# Designing a minibinder for a DUF3168 domain-containing protein

The surface this binder covered was a patch of strands and loops on a DUF3168 domain-containing protein. It offered aromatic side chains to lie against, with acidic residues scattered around them.

Here is the target sequence: MGKVNVSDVYACIHSTLRQDPEIFAMLGLAADVSPEDLATKIQKRKKPQDFVQHNLPLITFYKNPGARGENYLEYRFIVDFDIYTQDDVELAVNIADRICQIFDDHYFWMPKGSVLKGEYVTGAEDDIDLENTYKYFTQICFTIGIDEYKEVF

And here is the starting minibinder, 90 residues long: SGRRRKSAEALREMERLFEELMRAGGSREEQRRRWDEFLRRVHRVSGVPPESGLLAALQQEKVRFLGTMTYSPESIARIRRTLRELAAAN

In silico complex, binder last:
């Protein structure tokens, strides 16, 4: 039976963001950023408000529950990307737009030969109970192709 | 010029391989193996890196086919478009 491996999904998304120079420029990151400093700017989970306030601009993302589709070898789910800035609406929207450009209608290899396909769903400003902080979210629907017998190239 | 001829030759070969794949019958396991061979040959003919998103798109088409054992017109169109893009990336 093929498996959906959530850690591989998170690694694939994180690696894809990590490799994008426009995302890095908007986050103020140098190409040779340390893993410790990168972790203050791109996070694979929800974060408490004090972490958010001390690490702006910040991207967090997390997977929502999914389901098998009509094709039993495909599994679909939504990932929320939350973008926080220091009252910089344009920066937050620009980051969200770039996330859409990266993932919408694009295919990505995951470990063990499974493939992740992204499709933009929606995005909007979101409420946040923090002074001088602007929040924008975007949702990408990901489909995983399950292939338990795939041999690597 | 010579680059256009090489791209056109690559496209014709990949299209021929896809036509052979569609005509092939057999069990799900046999067709899975033929799809894997098709992907290997397309990778070789196109010369793109193994991590190419275009190869990933074809892998997803393999999964779509194996889930239904049929080729929809939409799937055929997507596969042919991807082969054209692979040939142009050469």
């Amino acid at each position: 039976m093929g498996k959906v491996n959530v850690s591989d999904v998170y690694a694939c998304i994180h690696s894809t963001l990590r490799q994008d120079p426009e995302i890095f420029a908007m986050l103020g990151l140098a190409a040779d950023v340390s893993p410790e400093d990168l972790a203050t700017k791109i996070q694979k989970r929800k974060k408490p408000q004090d972490f958010v306030q001390h690490n702006l601009p910040l991207i967090t993302f997390y997977k929502n529950p999914g389901a098998r589709g009509e094709n039993y070898l495909e599994y679909r789910f939504i990932v929320d990307f939350d973008i926080y800035t220091q009252d910089d609406v344009e920066l937050a929207v620009n980051i969200a737009d770039r996330i859409c450009q990266i993932f919408d209608d694009h295919y990505f290899w995951m470990p063990k030969g499974s493939v992740l396909k992204g499709e933009y769903v929606t995005g909007a400003e979101d409420d946040i109970d923090l002074e001088n902080t602007y929040k924008y979210f975007t949702q990408i629907c990901f489909t995983i192709g399950i292939d338990e017998y795939k041999e690597v190239f | 010029s010579g680059r256009r001829r090489k791209s056109a030759e690559a496209l014709r070969e990949m299209e021929r391989l896809f036509e052979e794949l569609m005509r092939a019958g057999g069990s799900r396991e046999e067709q899975r193996r033929r799809w894997d061979e098709f992907l290997r040959r397309v990778h070789r003919v196109s010369g793109v890196p193994p991590e190419s998103g275009l190869l990933a798109a074809l892998q997803q088409e393999k999964v779509r086919f194996l889930g239904t054992m049929t080729y929809s017109p939409e799937s055929i169109a997507r596969i042919r478009r991807t082969l054209r893009e692979l040939a142009a990336a050469n």

In the starting model, the binder's third helix lay across the target's Tyr107, Trp109 and Val115. Its second helix met the target's Tyr72 and the loop from Asp147 to Phe153. Every structure and outcome here was computed rather than measured, with effects on binding read from the scored interfaces of predicted complexes. Each candidate carried one or more swaps and was compared with the working design, the best up to that point.

## The third helix and its surroundings

The first candidate changed the binder's Gln59 to Glu, and it was far inferior by the score. The glutamine had rested on the target's Trp109, Val115 and Lys150 and hydrogen-bonded to Asp147. With glutamate, no reliable binding arrangement was predicted. A negative charge was probably unwelcome between nonpolar side chains and an aspartate.

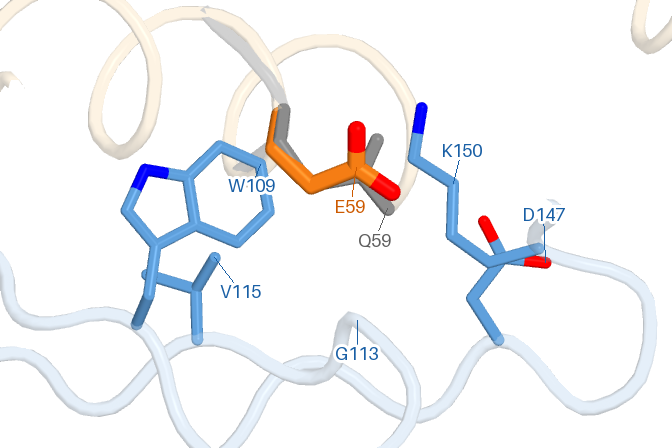
Gln59 to Glu is overlaid on the earlier pose, with the old side chain gray, the new one orange, and target residues including Trp109, Val115 and Asp147 blue. These views use one predicted model apiece and draw its polar contacts as dashes; only those that persist from model to model count as bonds in the text.

Ala57 to Val proved superior by the score and became the working design. Both side chains lay against the target's Tyr107, and valine may have offered the ring more nonpolar surface. Elsewhere, the binder's Arg78 gained contacts with that tyrosine and a salt bridge to the target's Asp105, although two other hydrogen bonds disappeared.

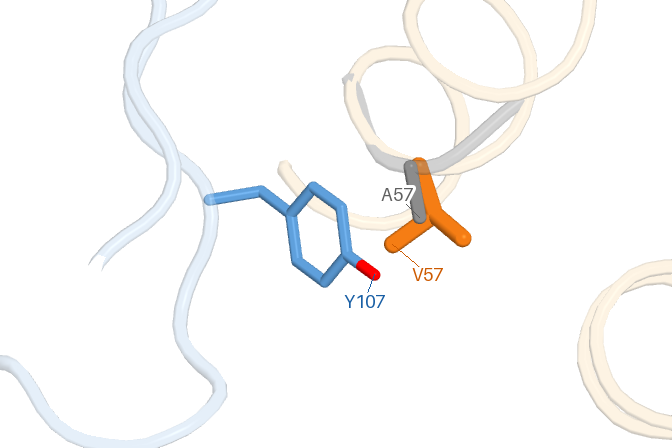
Ala57 to Val is shown beside the target's Tyr107.

Next came Arg32 to Glu, His43 to Asn, Ala56 to Asp and Arg64 to Ile, together far inferior. The model could no longer place the binder with confidence. Ala56 had sat on the target's Trp109 and Val115, an awkward home for a charge, and Arg64 had paired with the target's Glu74. Either swap could have hurt, but neither was tested alone.

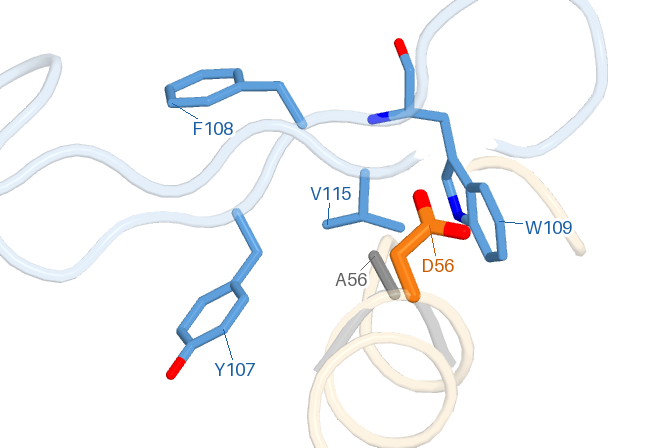
Ala56 to Asp is overlaid on the earlier pose near the target's Tyr107, Phe108, Trp109 and Val115.

Changing Gly67 to Leu gave a far inferior score. The glycine had only grazed the target's Asn71, Tyr72 and Leu73, and the leucine version found no dependable fit. Perhaps the helix passed too close to that loop to allow a bulky side chain.

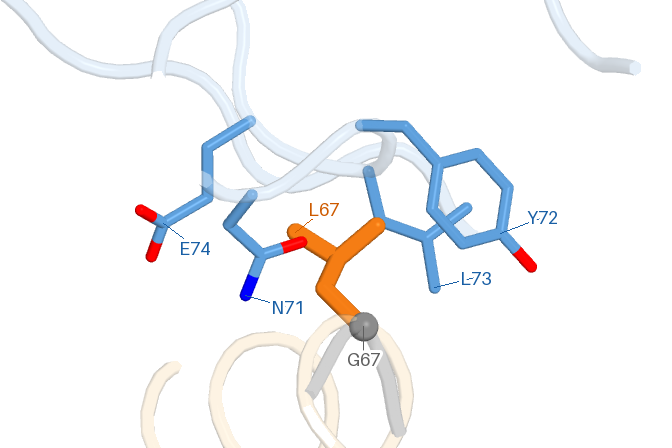
Gly67 to Leu is overlaid on the earlier pose beside target residues Asn71 to Glu74.

A candidate combining Gln60 to Met, Val63 to Ala, Leu66 to Phe and Arg78 to Lys was far inferior by the score. Met60 spread onto the target's Thr143 and Gly145 but gave up a hydrogen bond to the backbone there. Ala63 no longer reached the target's Leu73, Phe66 made only glancing contact, and Lys78 lacked the salt bridge to the target's Asp105. The blame could not be divided among them.

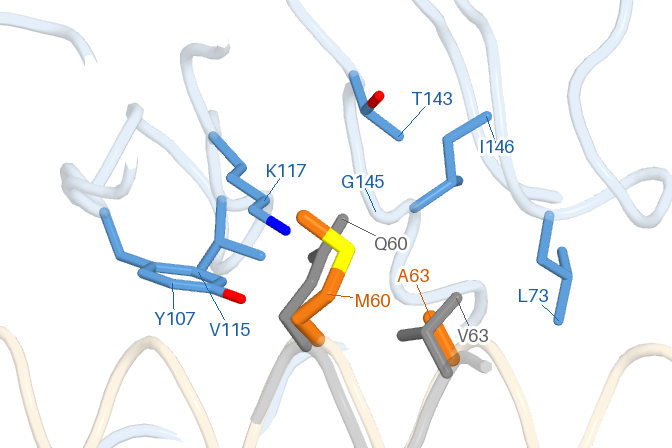
Gln60 to Met and Val63 to Ala appear among the target's Leu73, Tyr107, Val115, Thr143 and Gly145.

## The acidic loop and the aromatic patch

With Asp36 to Asn, the score was superior, and this swap joined Val57 in the working design. The aspartate had been close to the target's Asp147, whereas the neutral asparagine settled against the target's Tyr149, as did the binder's Leu39. Relief of repulsion between like charges was the likely reason.

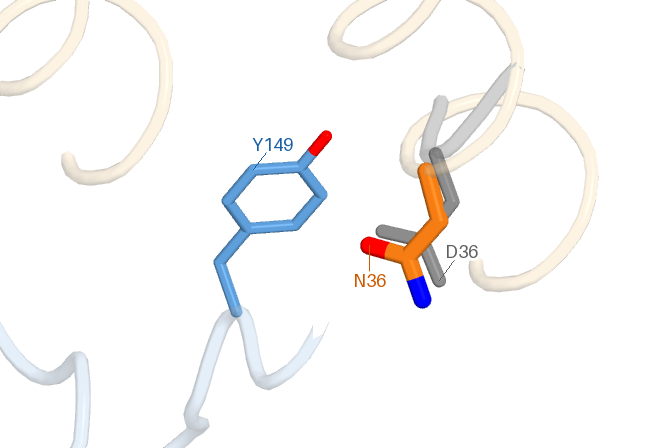
Asp36 to Asn is shown with the target's Tyr149.

Val57 to Asn came out far inferior. Asparagine still touched the target's Tyr107, but its polar amide presumably suited the ring less well than valine or alanine. Farther off, the binder's Arg40 lost its links to the target's Tyr149 and Glu151.

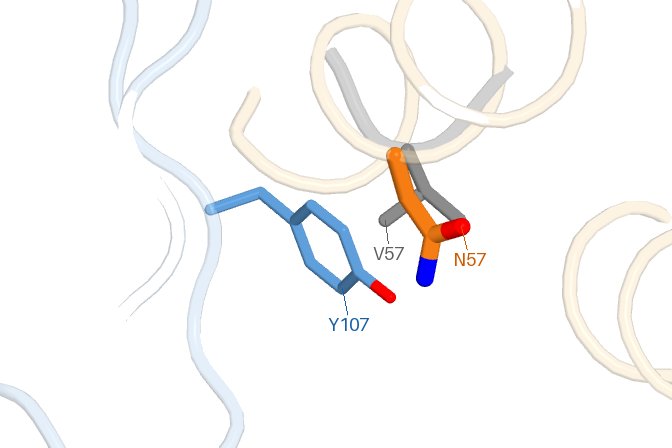
Val57 to Asn is shown next to the target's Tyr107.

Arg28 to Gln, Arg32 to His, Ser52 to Leu and Arg64 to Asn made a far inferior candidate. Position 28 kept its hydrogen bond to the target's Tyr72, but positions 32 and 64 lost salt bridges to the target's Asp147 and Glu74. Leu52 also lost the backbone hydrogen bond to the target's Trp109. Removing three arginines from an acidic neighborhood may have been costly, though no swap was isolated.

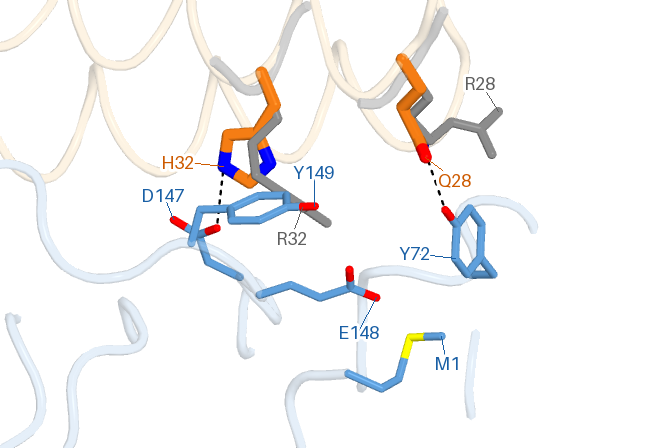
Arg32 to His and Arg28 to Gln appear near the target's Tyr72, Asp147, Glu148 and Tyr149.

Leu39 to Phe was inferior by the score. The larger ring kept leucine's contact with the target's Tyr149 and added Trp109, but the binder's Arg40 lost its backbone hydrogen bond to Tyr149, and its Lys62 lost a salt bridge to the target's Asp147. The extra bulk may have disturbed the fit nearby.

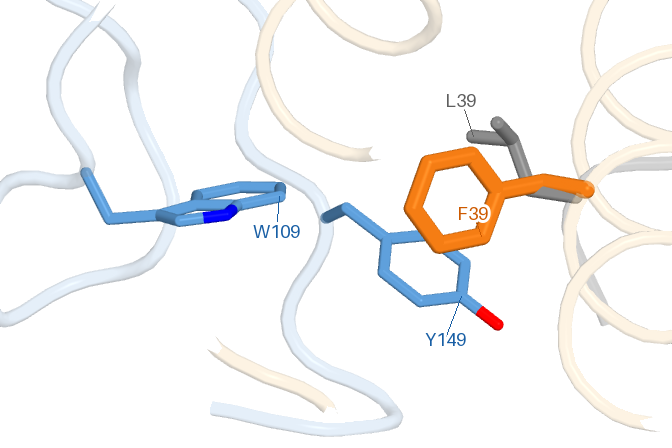
Leu39 to Phe is shown with the target's Trp109 and Tyr149.

## The rim and the loop beside the second helix

Ser27 to Thr left the score essentially unchanged, so the working design kept its serine. Neither residue made lasting contact with the target from this binder loop.

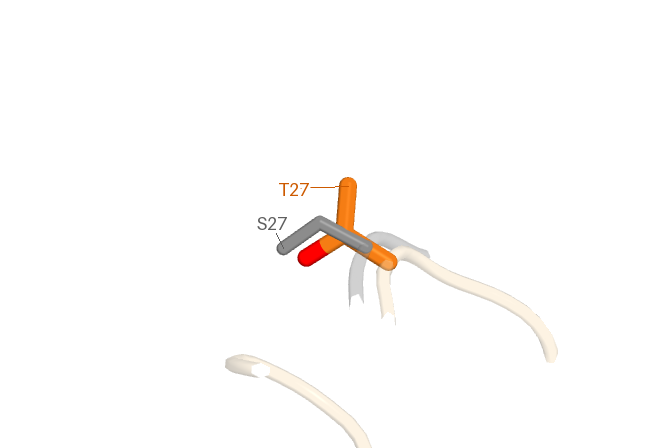
Ser27 to Thr is shown with no target residue close enough to draw.

For Lys62 to His, the score was far inferior. Lysine had formed a salt bridge with the target's Asp147, while histidine, shorter and mostly uncharged, found no steady partner. The binder's Asn36 and Leu39 also left the target's Tyr149, which suggested that the charge pair had helped position this loop.

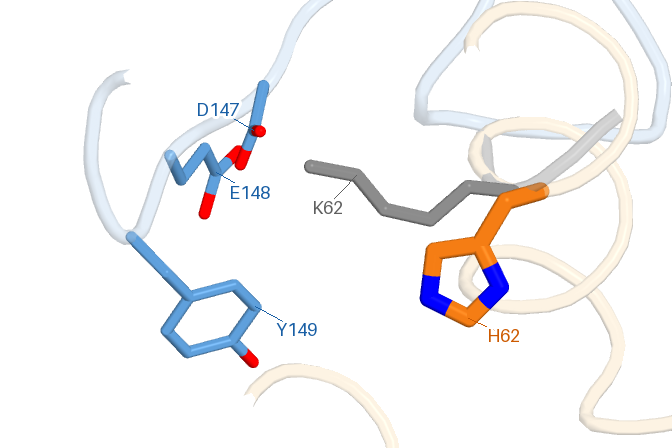
Lys62 to His appears beside the target's Asp147, Glu148 and Tyr149.

The candidate with Arg32 to Tyr scored as inferior. Tyrosine touched the target's Asp147, Tyr149 and Glu151 and made hydrogen bonds, but it could not keep arginine's salt bridge to Asp147. The binder's Asn36 and Leu39 again came away from Tyr149. In this acidic stretch, a positive charge seemed worth more than broader contact.

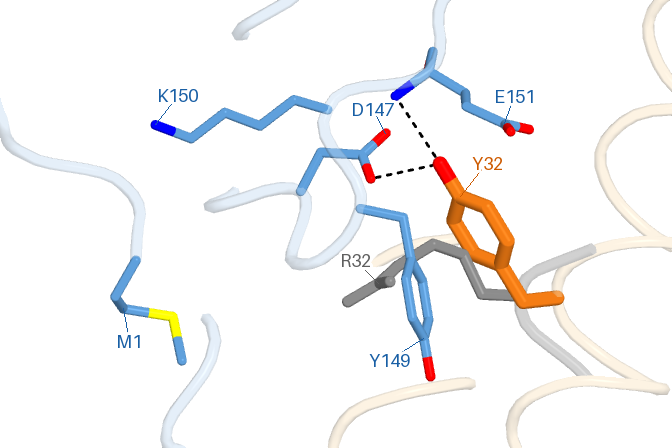
Arg32 to Tyr is shown with the target's Asp147, Tyr149, Lys150 and Glu151.

Leu39 to Glu was far inferior by the score. Where leucine had leaned on the target's Tyr149, glutamate merely brushed Phe153. Taken with the phenylalanine result, this suggested that the position preferred a nonpolar side chain of moderate size.

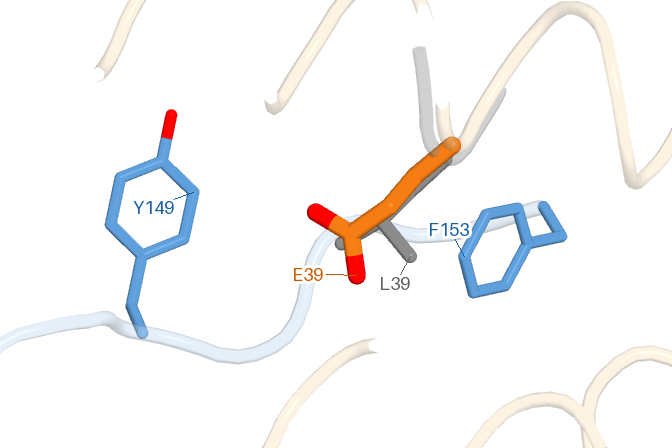
Leu39 to Glu appears with the target's Tyr149 and Phe153.

Changing Leu66 to Lys produced an inferior score. Leucine had hardly reached the target's Leu73 and Asp147, while lysine lay against the first and formed a salt bridge with the second. Those local gains did not explain the result, although the binder's Arg28 and Arg40 each lost a contact elsewhere.

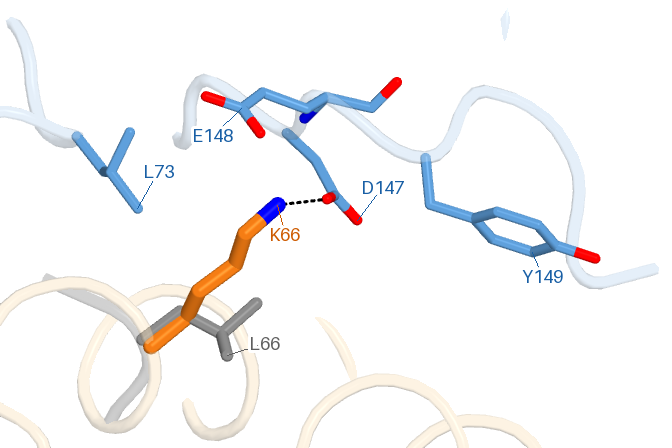
Leu66 to Lys is shown near the target's Leu73, Asp147, Glu148 and Tyr149.

## The strand face and its edges

Ser27 to Thr, Val57 to Ala, Gln60 to Phe and Thr82 to Val were together superior by the score, and all four entered the working design. Glutamine at position 60 had touched the target's Tyr107 and Val115, and phenylalanine extended that coverage to Lys117, Thr143 and Gly145. Ala57 stayed on Tyr107, while positions 27 and 82 had no steady target contact. The binder's Glu29 and Arg32 now engaged the target's Tyr149, with Arg32 switching its salt bridge from Asp147 to Glu151. A flat ring covering the strands was a plausible source of the gain, but Phe60 was never tested alone.

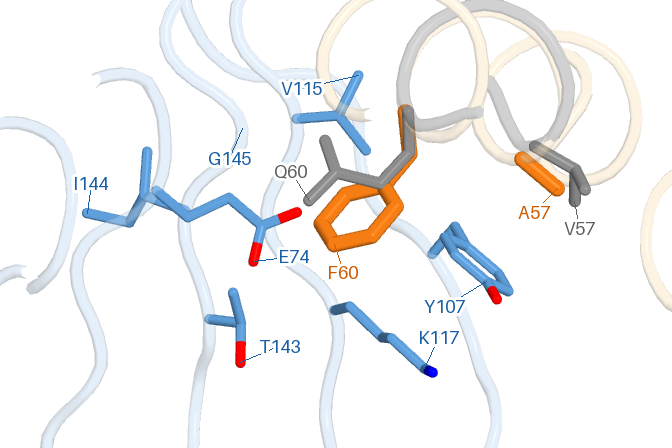
Gln60 to Phe and Val57 to Ala appear with the target's Tyr107, Val115, Lys117, Thr143 and Gly145.

Arg32 to Ser, Glu51 to Leu, Ser52 to Gly and Glu61 to Gln gave a far inferior result. No convincing complex emerged. Arg32 had held the target's Tyr149 and Glu151, and Ser52 had made a backbone hydrogen bond with Trp109, while the two glutamates had been marginal. Lost charge pairing or a floppier binder loop could have been responsible.

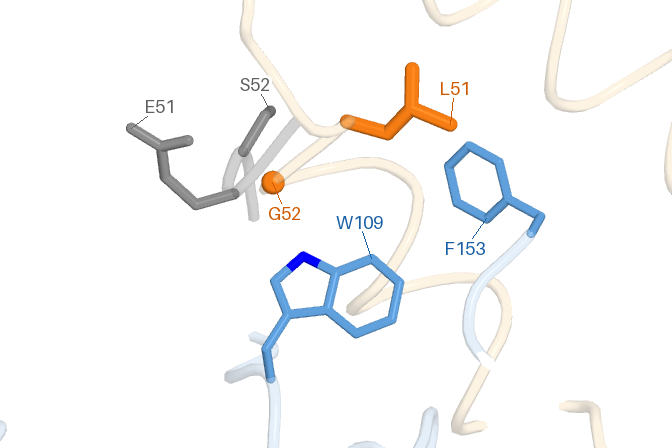
Glu51 to Leu and Ser52 to Gly are overlaid on the earlier pose near the target's Trp109 and Phe153.

The combination of Arg28 to Phe, Leu39 to Met, Ala57 to His and Gln59 to Val was inferior by the score. Met39 and Val59 touched more target residues, and His57 added a hydrogen bond to the target's Tyr107. However, Phe28 gave up arginine's bonds to the target's Tyr72 and Glu148, and Val59 lost glutamine's hydrogen bond to the backbone of Gly113. The polar losses may have outweighed the added packing.

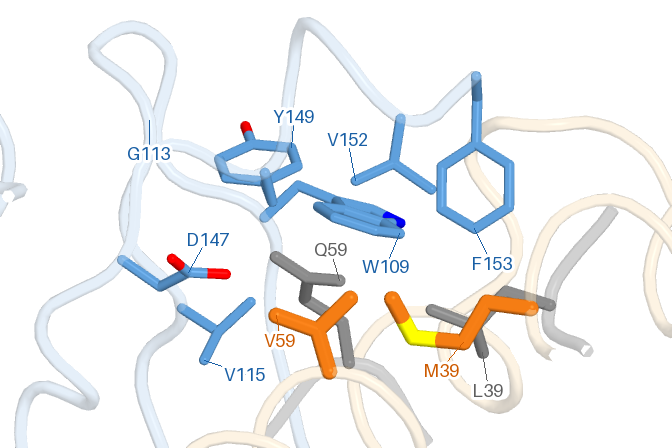
Gln59 to Val and Leu39 to Met are shown with the target's Trp109, Gly113, Val115, Tyr149, Val152 and Phe153.

Arg40 to Lys, Glu51 to Trp, Ala56 to Leu and Phe60 to Leu scored as far inferior. Leu60 kept only the target's Tyr107 and Lys117, while Leu56 reached additionally to Phe108 and Tyr149. Position 40 moved from the target's Phe153 to Val152, and Trp51 found no lasting partner. Thinner coverage at 60 and crowding at 56 were possible causes that could not be separated.

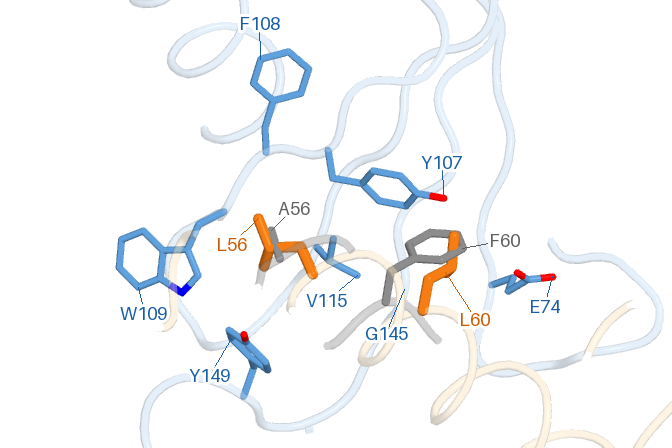
Phe60 to Leu and Ala56 to Leu appear among the target's Tyr107, Phe108, Trp109, Val115 and Tyr149.

## The interface as a whole

The best design overall was the candidate that introduced Phe60. It differed from the start by Ser27 to Thr, Asp36 to Asn, Gln60 to Phe and Thr82 to Val, with position 57 back at alanine. It was far superior to the start by the score, and its interface was predicted with confidence.

Its sequence was: SGRRRKSAEALREMERLFEELMRAGGTREEQRRRWNEFLRRVHRVSGVPPESGLLAALQFEKVRFLGTMTYSPESIARIRRVLRELAAAN

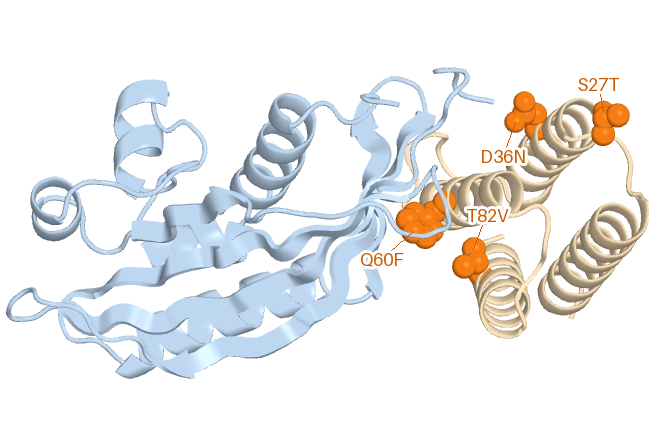
The whole final complex shows the target in pale blue, the binder in pale orange, and side chains that differ from the start as orange spheres.

So what did this target want? On the strands, the predictions favored nonpolar cover from the binder's third helix: Ala56 on the target's Trp109 and Val115, alanine or valine at 57 on Tyr107, and Val63 on Leu73. Phe60 spanned this face, with neutral Gln59 beside it. Support for the residues at 56, 60 and 63 came only from combined swaps.

Along the target's acidic loop, the predictions favored neutral Asn36, medium-sized nonpolar Leu39, and positive charge at 32 and 62, although Lys62's salt bridge was absent from the final model. There, the binder's Arg28, Arg32, Arg64 and Arg78 paired with the target's Glu148, Glu151, Glu74 and Asp105, respectively.

The predictions disfavored acids at binder positions 36, 39 and 59, asparagine at 57, and extra bulk at 39 or 67. They also argued against adding contacts for their own sake, since Tyr32, Phe39 and Lys66 each made more local contact and still weakened predicted binding.